User: The target is a LysM peptidoglycan-binding domain-containing protein from Clostridia.

Target sequence: MIIYIVQPGDTLGMIANRFNVTIQEIIEHNWVGTDMLIFPGQILFIPRDHKHTYGDIDGADPFSMLQPYIRQQVLYVVQRGDTLTAIARRFDSTVEGIVEASSLEGPGDVIYPGQVLRIPIIGFR

Starting binder: SPIYIQEYEGQVGMLEIDISERVRKKMQKKLNKKFLKFYKEVMSKNLSAEEFRKMLAKHSREAVAIILKVLEEDAQ

Folding the sequences together gives this model.
């Protein structure tokens, strides 16, 4: 599931294409008027089935094609058994980056299930 | 599933999450109420494009805070 905040200039068709879903799939999860108008700041719940055609690692990442020089940051909810090292590896990030972005005291700081971490993503084109 | 936030010009535009239908509906109700308040505030003012962008950025951060709070409660 993607939660998307409508930006100025967006249309449902543009959003549907961006996330490789149909306009109908968006409408089914959101209350959109019969004129299909959306407004900046409106929040859309976009149903994204993980076994969809974007299941390939290389070809389905909508973020890799968006903008050069866009800084990306992932907000991650800590799960049971997570460590900063494992999280950093999963997101191709660094423990030092997570510590700084999340305002932790250091790389040895204890993390808890339900805690929100800011994970800086490096290396976009 | 990880949560993805894309920033563009200081705006937060997107998150990817894996939640139950019950949690989604609760979250959606809170976020729709938040949006309606934002919309009314914008429509009550004569904003420049830059002023609107700043208000949208603030609204987006506040909306993300609501999302994260609901997810934090669900993970407990």
């Amino acid at each position: 599931m993607i939660i998307y905040i409508v930006q100025p200039g967006d249309t449902l068709g543009m959003i549907a294409n961006r996330f490789n879903v149909t306009i109908q799939e968006i409408i089914e999860h959101n209350w959109v008027g019969t004129d299909m108008l959306i407004f900046p700041g409106q929040i859309l719940f976009i149903p994204r089935d993980h076994k969809h055609t974007y299941g390939d690692i290389d070809g389905a990442d909508p973020f890799s094609m968006l903008q050069p020089y866009i800084r990306q940051q992932v907000l991650y909810v800590v799960q049971r058994g997570d460590t900063l090292t494992a999280i950093a590896r999963r997101f191709d990030s660094t423990v030092e980056g997570i510590v700084e972005a999340s305002s932790l005291e250091g790389p040895g700081d204890v993390i808890y299930p339900g805690q929100v971490l800011r994970i800086p993503i490096i290396g976009f084109r | 599933s990880p949560i993805y936030i894309q920033e563009y010009e200081g705006q937060v535009g997107m998150l990817e999450i894996d939640i139950s239908e019950r949690v989604r509906k609760k979250m959606q109700k809170k976020l729709n109420k938040k949006f309606l308040k934002f919309y009314k505030e914008v429509m009550s003012k004569n904003l420049s494009a830059e002023e609107f962008r700043k208000m949208l950025a603030k609204h987006s951060r506040e909306a993300v805070a609501i999302i994260l709070k609901v997810l934090e409660e669900d993970a407990q």

Model: All structures and binding effects here are computed predictions, not measurements.

User: Binder L15 makes a backbone hydrogen bond with target I3. Would L15I be a step backward?

Model: No, the prediction is more like standing still, so the starting design stays. Isoleucine keeps the bond, which needs only main-chain atoms.

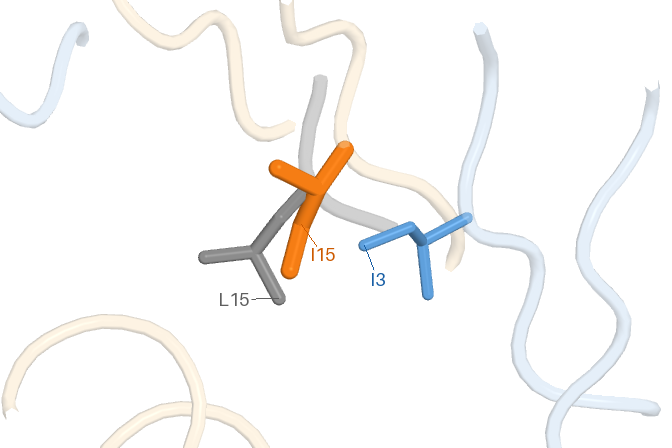
L15I beside target I3, with the old side chain gray, the new one orange and target residues blue. These views use one predicted model apiece and draw its polar contacts as dashes; some don't hold up in repeat predictions, and the text doesn't count them.

User: G13, on the binder's second strand, pairs its backbone with target I5. Does G13E leave predicted binding intact?

Model: Yes, and it improves it, becoming the running best. Glutamate keeps the pairing, rests against target Y4 and Q7, and forms a salt bridge with target R18. A side chain probably exploits surface that glycine leaves uncovered.

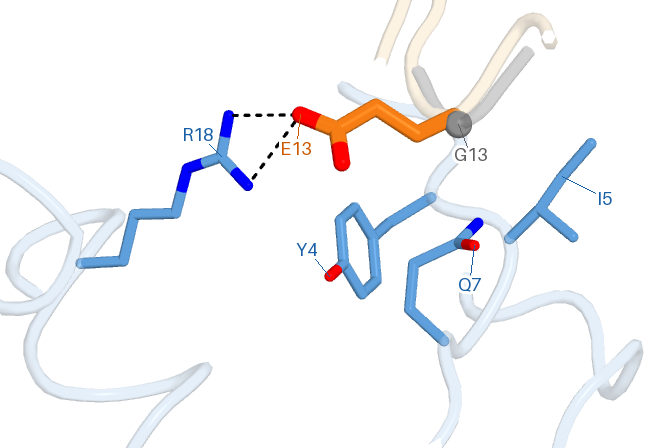
G13E with target Y4, I5, Q7 and R18.

User: Binder I5 pairs with target Q73 and touches L75; binder E16 contacts target I2, R48 and Y54. In which direction does I5A/E16D push predicted binding?

Model: Nowhere; it stays put. Alanine has no lasting contact, and aspartate keeps only target I2. The lost interactions, including the salt bridge to target R48, seem dispensable here.

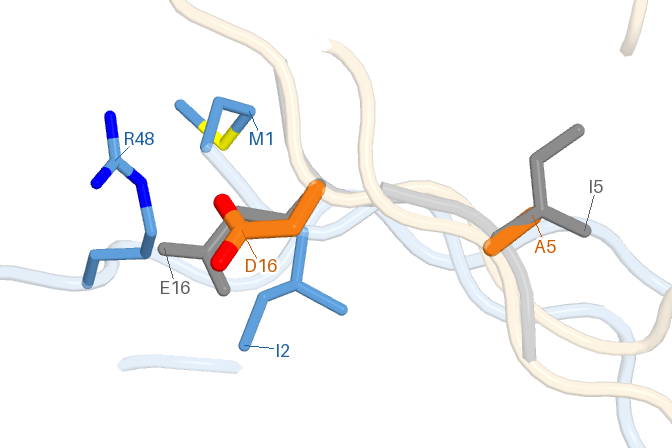
I5A/E16D near target M1, I2 and R48, with the old binder overlaid on the new pose.

User: Y4, on the binder's first strand, rests against target V74. Is Y4L a gain or a loss?

Model: Seemingly neither; the prediction is a wash. Leucine only grazes target Q73, V74 and I121, so the ring appears unnecessary in this design.

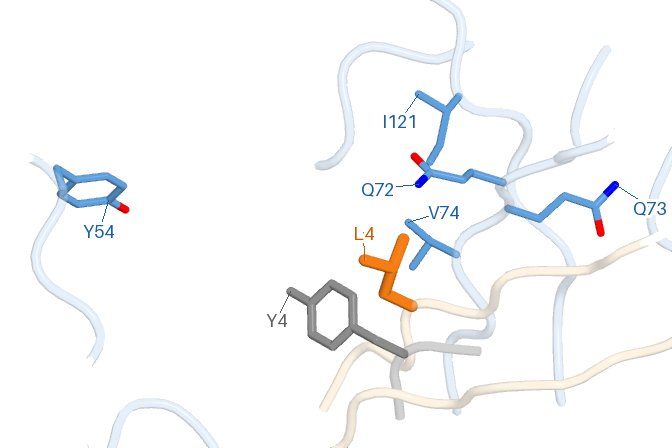
Y4L with target Q73, V74 and I121.

User: F38, in the binder's first helix, brushes target F39, P40 and G41. Should F38V be avoided?

Model: Yes, predicted binding drops. Valine makes no steady contact. The larger ring may support the binder's own packing beside this target loop.

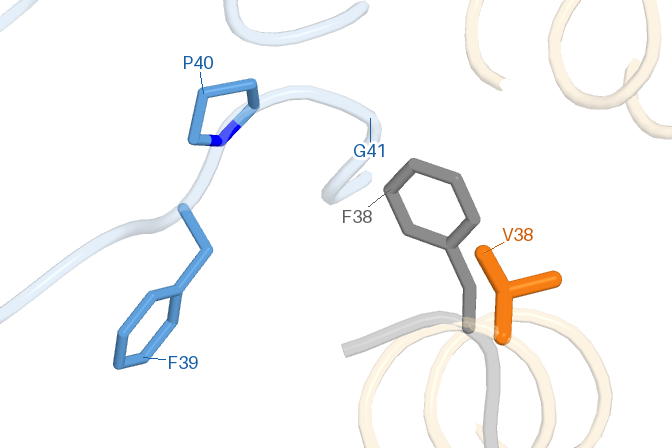
F38V with target F39, P40 and G41.

User: Binder I5 lies against target Q73 and L75, and binder L68 also meets L75. Would I5P/L68F outcompete the running best?

Model: Plausibly not; they look evenly matched in the predictions. Neither new residue holds a contact, and the pose shifts. Proline cannot donate a backbone hydrogen bond, but new contacts from binder Y39 and M43 may compensate.

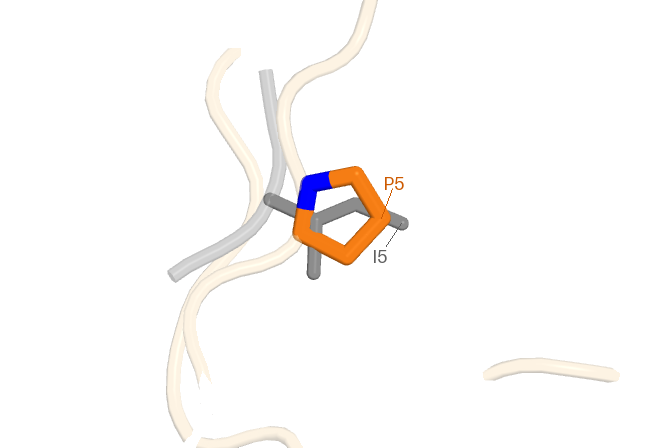
I5P, with the old binder overlaid on the new pose and no target residue close enough to draw.

User: Binder loop residue E9 grazes target Y69, while binder F35 covers target F39, G41 and Q42. Would E9P/F35I be a step backward?

Model: Yes, predicted binding worsens sharply. Isoleucine keeps those neighbours, but proline has no steady contact, the pose moves, and backbone bonds to target Q73 and L75 disappear. Proline may distort the adjacent strand, though either change could be responsible.

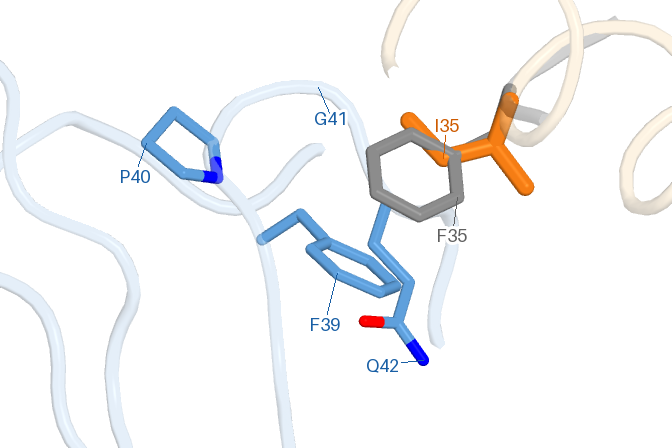
F35I near target F39, G41 and Q42, with the old binder overlaid on the new pose.

User: Binder Y4 touches target V74, and H59, in the second helix, hydrogen-bonds to target G41's backbone. Does Y4L/H59L leave predicted binding intact?

Model: No, it impairs it. Binder L4 meets target Q72, while L59 still touches target G41 but cannot make the bond. Since Y4L alone is neutral in this background, H59L is the likelier cause.

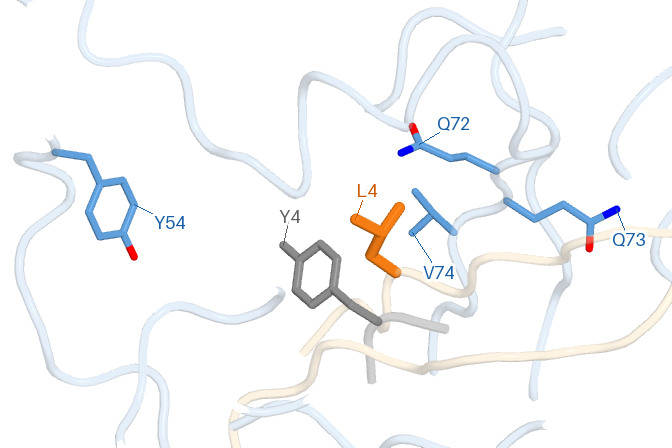
Y4L with target Q72, Q73 and V74.

User: Binder E13 contacts target Y4, I5, Q7 and R18; binder V17 would replace an isoleucine that pairs with target M1 and touches I3. In which direction does E13L/I17V push predicted binding?

Model: Upward, making this the running best. Valine preserves its predecessor's contacts. Leucine keeps the backbone pairing and target Q7, trading the salt bridge for target F63 and I70. That hydrophobic packing may explain the gain, although neither change is tested alone.

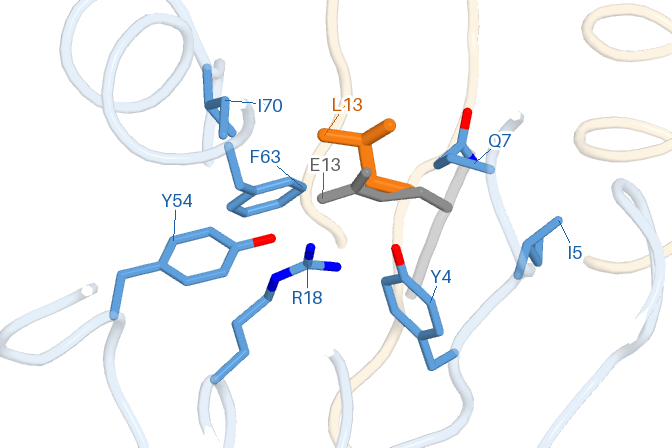
E13L with target Q7, R18, F63 and I70.

User: Binder E16 now only skims target M1 and I2, and binder F52 rests on target P40. Is E16Y/F52Y a gain or a loss?

Model: Seemingly a gain in the predictions, and it becomes the running best. Binder Y16 lies against target I2, H50 and K51, whereas Y52 only brushes target F39 and P40. Binder E7 also gains a hydrogen bond to target Q73. The broad ring at 16 plausibly helps, but the credit cannot be separated.

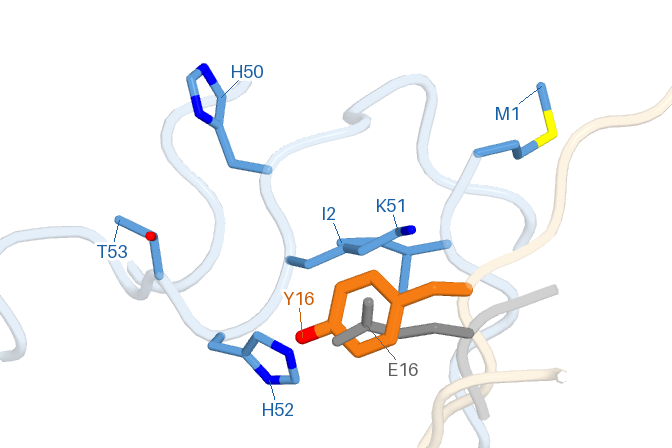
E16Y with target I2, H50 and K51.

User: Binder P2 sits against target F91, and binder I5 against target Q73 and L75. Should P2L/I5V be avoided?

Model: Yes, predicted binding drops steeply. Leucine keeps target F91 and adds V74; valine keeps the backbone bond but packs only against target L75. Earlier designs tolerate replacing binder I5, so losing proline's rigidity is a possible cause.

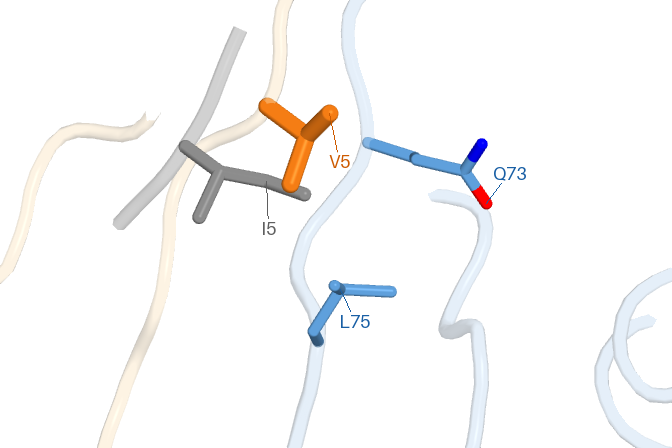
I5V with target Q73 and L75.

User: Binder Y4 now touches target V74 and I121, and binder M27 touches target I3 and F45. Would Y4L/M27I outcompete the running best?

Model: No, it is predicted to lose. Leucine makes only glancing contacts, and isoleucine keeps target F45 but loses I3. Methionine's reach may matter, or tyrosine may count for more in this background.

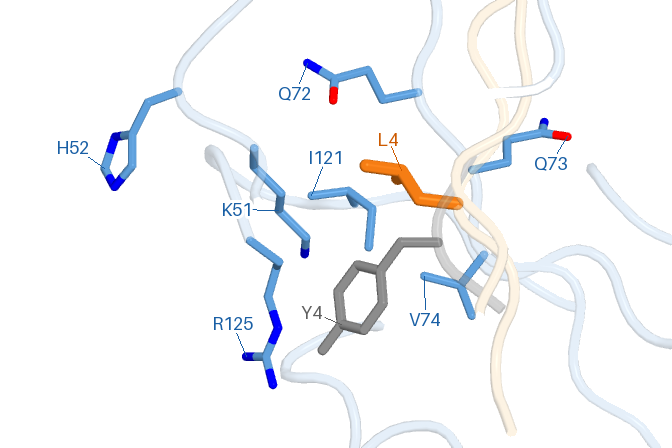
Y4L with target Q72, Q73, V74 and I121.

User: In the binder's second helix, A63 grazes target I43 and I67 meets target I3. Would A63L/I67M be a step backward?

Model: Yes, predicted binding worsens. Leucine packs against target I5 and I43, and methionine retains target I3. The added bulk may displace the binder slightly, as its E7 loses the hydrogen bond to target Q73.

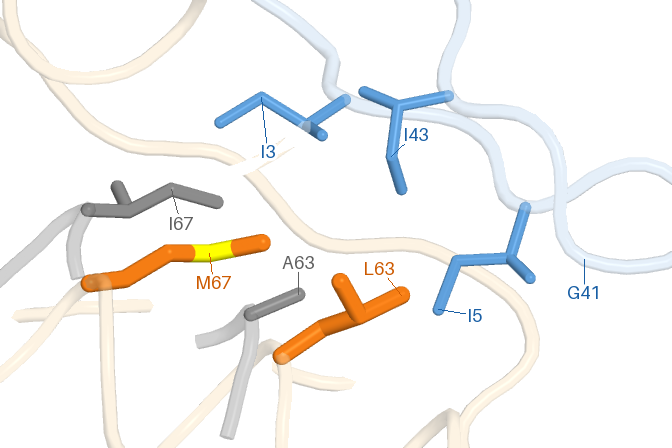
A63L/I67M with target I3, I5 and I43.

User: Binder V12 brushes target I5 and R118, while binder L15 pairs with and leans against target I3. Does V12L/L15F leave predicted binding intact?

Model: No, it impairs it severely. Leucine grazes target I5 and Q7, and phenylalanine keeps both interactions with target I3. These contacts hardly explain the loss; the larger residues might crowd the binder's core.

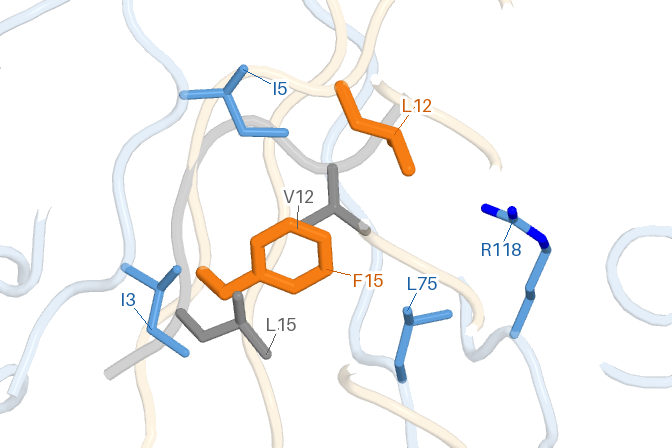
V12L/L15F with target I3, I5 and R118.

User: Binder P2 touches target F91, and binder Y8 lies against target L66 and Y69. In which direction does P2M/Y8M push predicted binding?

Model: Far downward. Binder M2 keeps target F91, but M8 retains only target Y69. Replacing two rings with flexible chains may loosen both ends of the first strand.

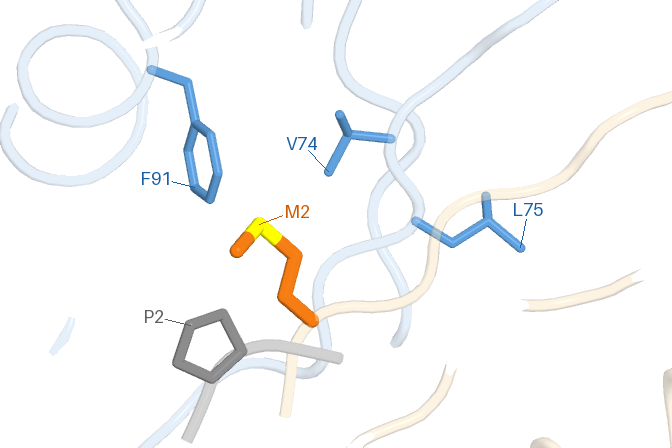
P2M with target V74, L75 and F91.

User: Binder M14 nestles among target I2, Y4, F19, Y54 and F63. Is M14E a gain or a loss?

Model: Seemingly a large loss in predicted binding. Glutamate forms a salt bridge with target R18, but of the old neighbours keeps only F19 and F63. The bridge probably cannot repay putting a charge in this largely aromatic pocket.

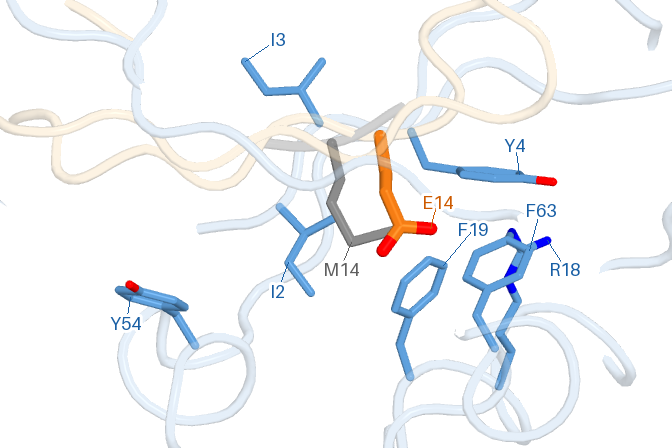
M14E with target I2, Y4, R18, F19, Y54 and F63.

User: Binder P2 contacts target F91, and binder N32 skims target W31. Should P2E/N32S be avoided?

Model: Yes, predicted binding drops. Glutamate still touches target F91, and serine settles against target W31. Every design replacing binder P2 loses despite keeping its contact, suggesting that proline's shape matters, though each carries another change.

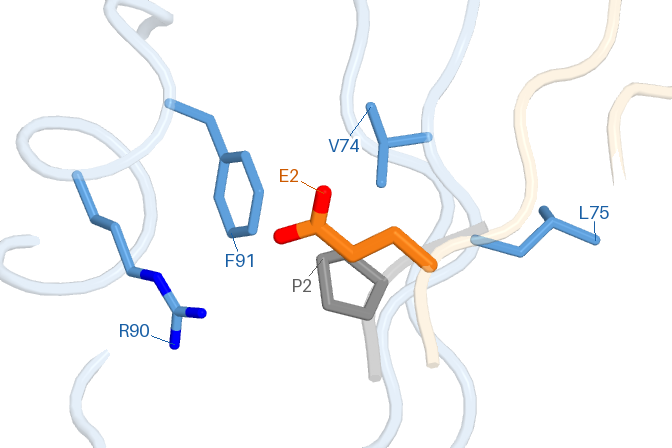
P2E with target R90 and F91.

User: Binder loop residue I19 lightly touches target F45. Would I19T outcompete the running best?

Model: No, it is predicted to lose. Threonine has no stable contact. Being smaller and more polar, it may weaken the binder's packing between strand and helix.

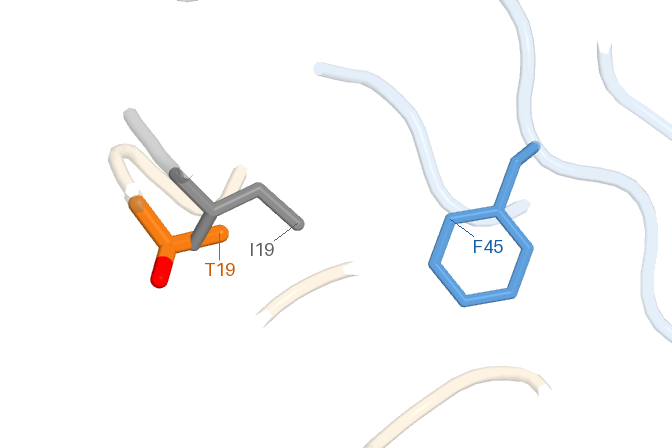
I19T beside target F45.

User: Binder L68 now rests against target L75 and V116. Would L68F be a step backward?

Model: Yes, predicted binding worsens. Phenylalanine keeps target L75 but loses V116. The ring may fit poorly in this pose; its earlier neutral showing involves I5P and a shifted binder.

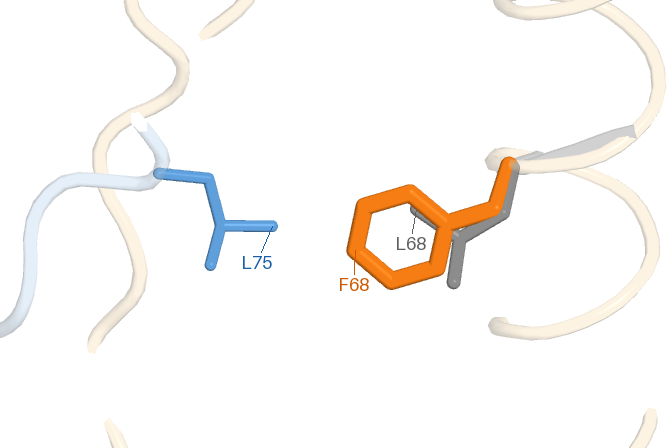
L68F beside target L75, with the old binder overlaid on the new pose.

User: Which design is best overall, and what does this target want?

Model: The best carries G13L/E16Y/I17V/F52Y. It is predicted to bind far better than the start, with a confidently modelled interface.

Final binder: SPIYIQEYEGQVLMLYVDISERVRKKMQKKLNKKFLKFYKEVMSKNLSAEEYRKMLAKHSREAVAIILKVLEEDAQ

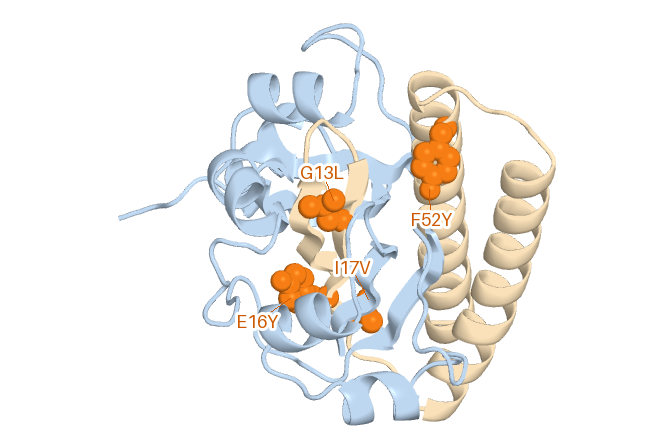
The final complex, with the target pale blue, the binder pale orange and side chains differing from the start as orange spheres.

The predictions favor two binder strands paired with the target's backbone: positions 3, 5 and 7 with target L75, Q73 and R71, and positions 13, 15 and 17 with target I5, I3 and M1.

Among binder side chains, they most clearly favor hydrophobic M14 in the pocket around target F19 and F63. With less certainty, because the changes come paired, they favor leucine at 13, tyrosine at 8 and 16, and proline at 2. The binder's helices add hydrophobic cover, with M27 and L31 against target F45, F35 against target F39, and L68 against target L75 and V116, while binder H59 supplies a hydrogen bond to target G41.

On the binder, the predictions argue against charge at 14, shrinking I19 or F38, and a ring at 68. They also caution against proline at 9 and extra bulk at 12, 15 or 63, though these appear only in combinations.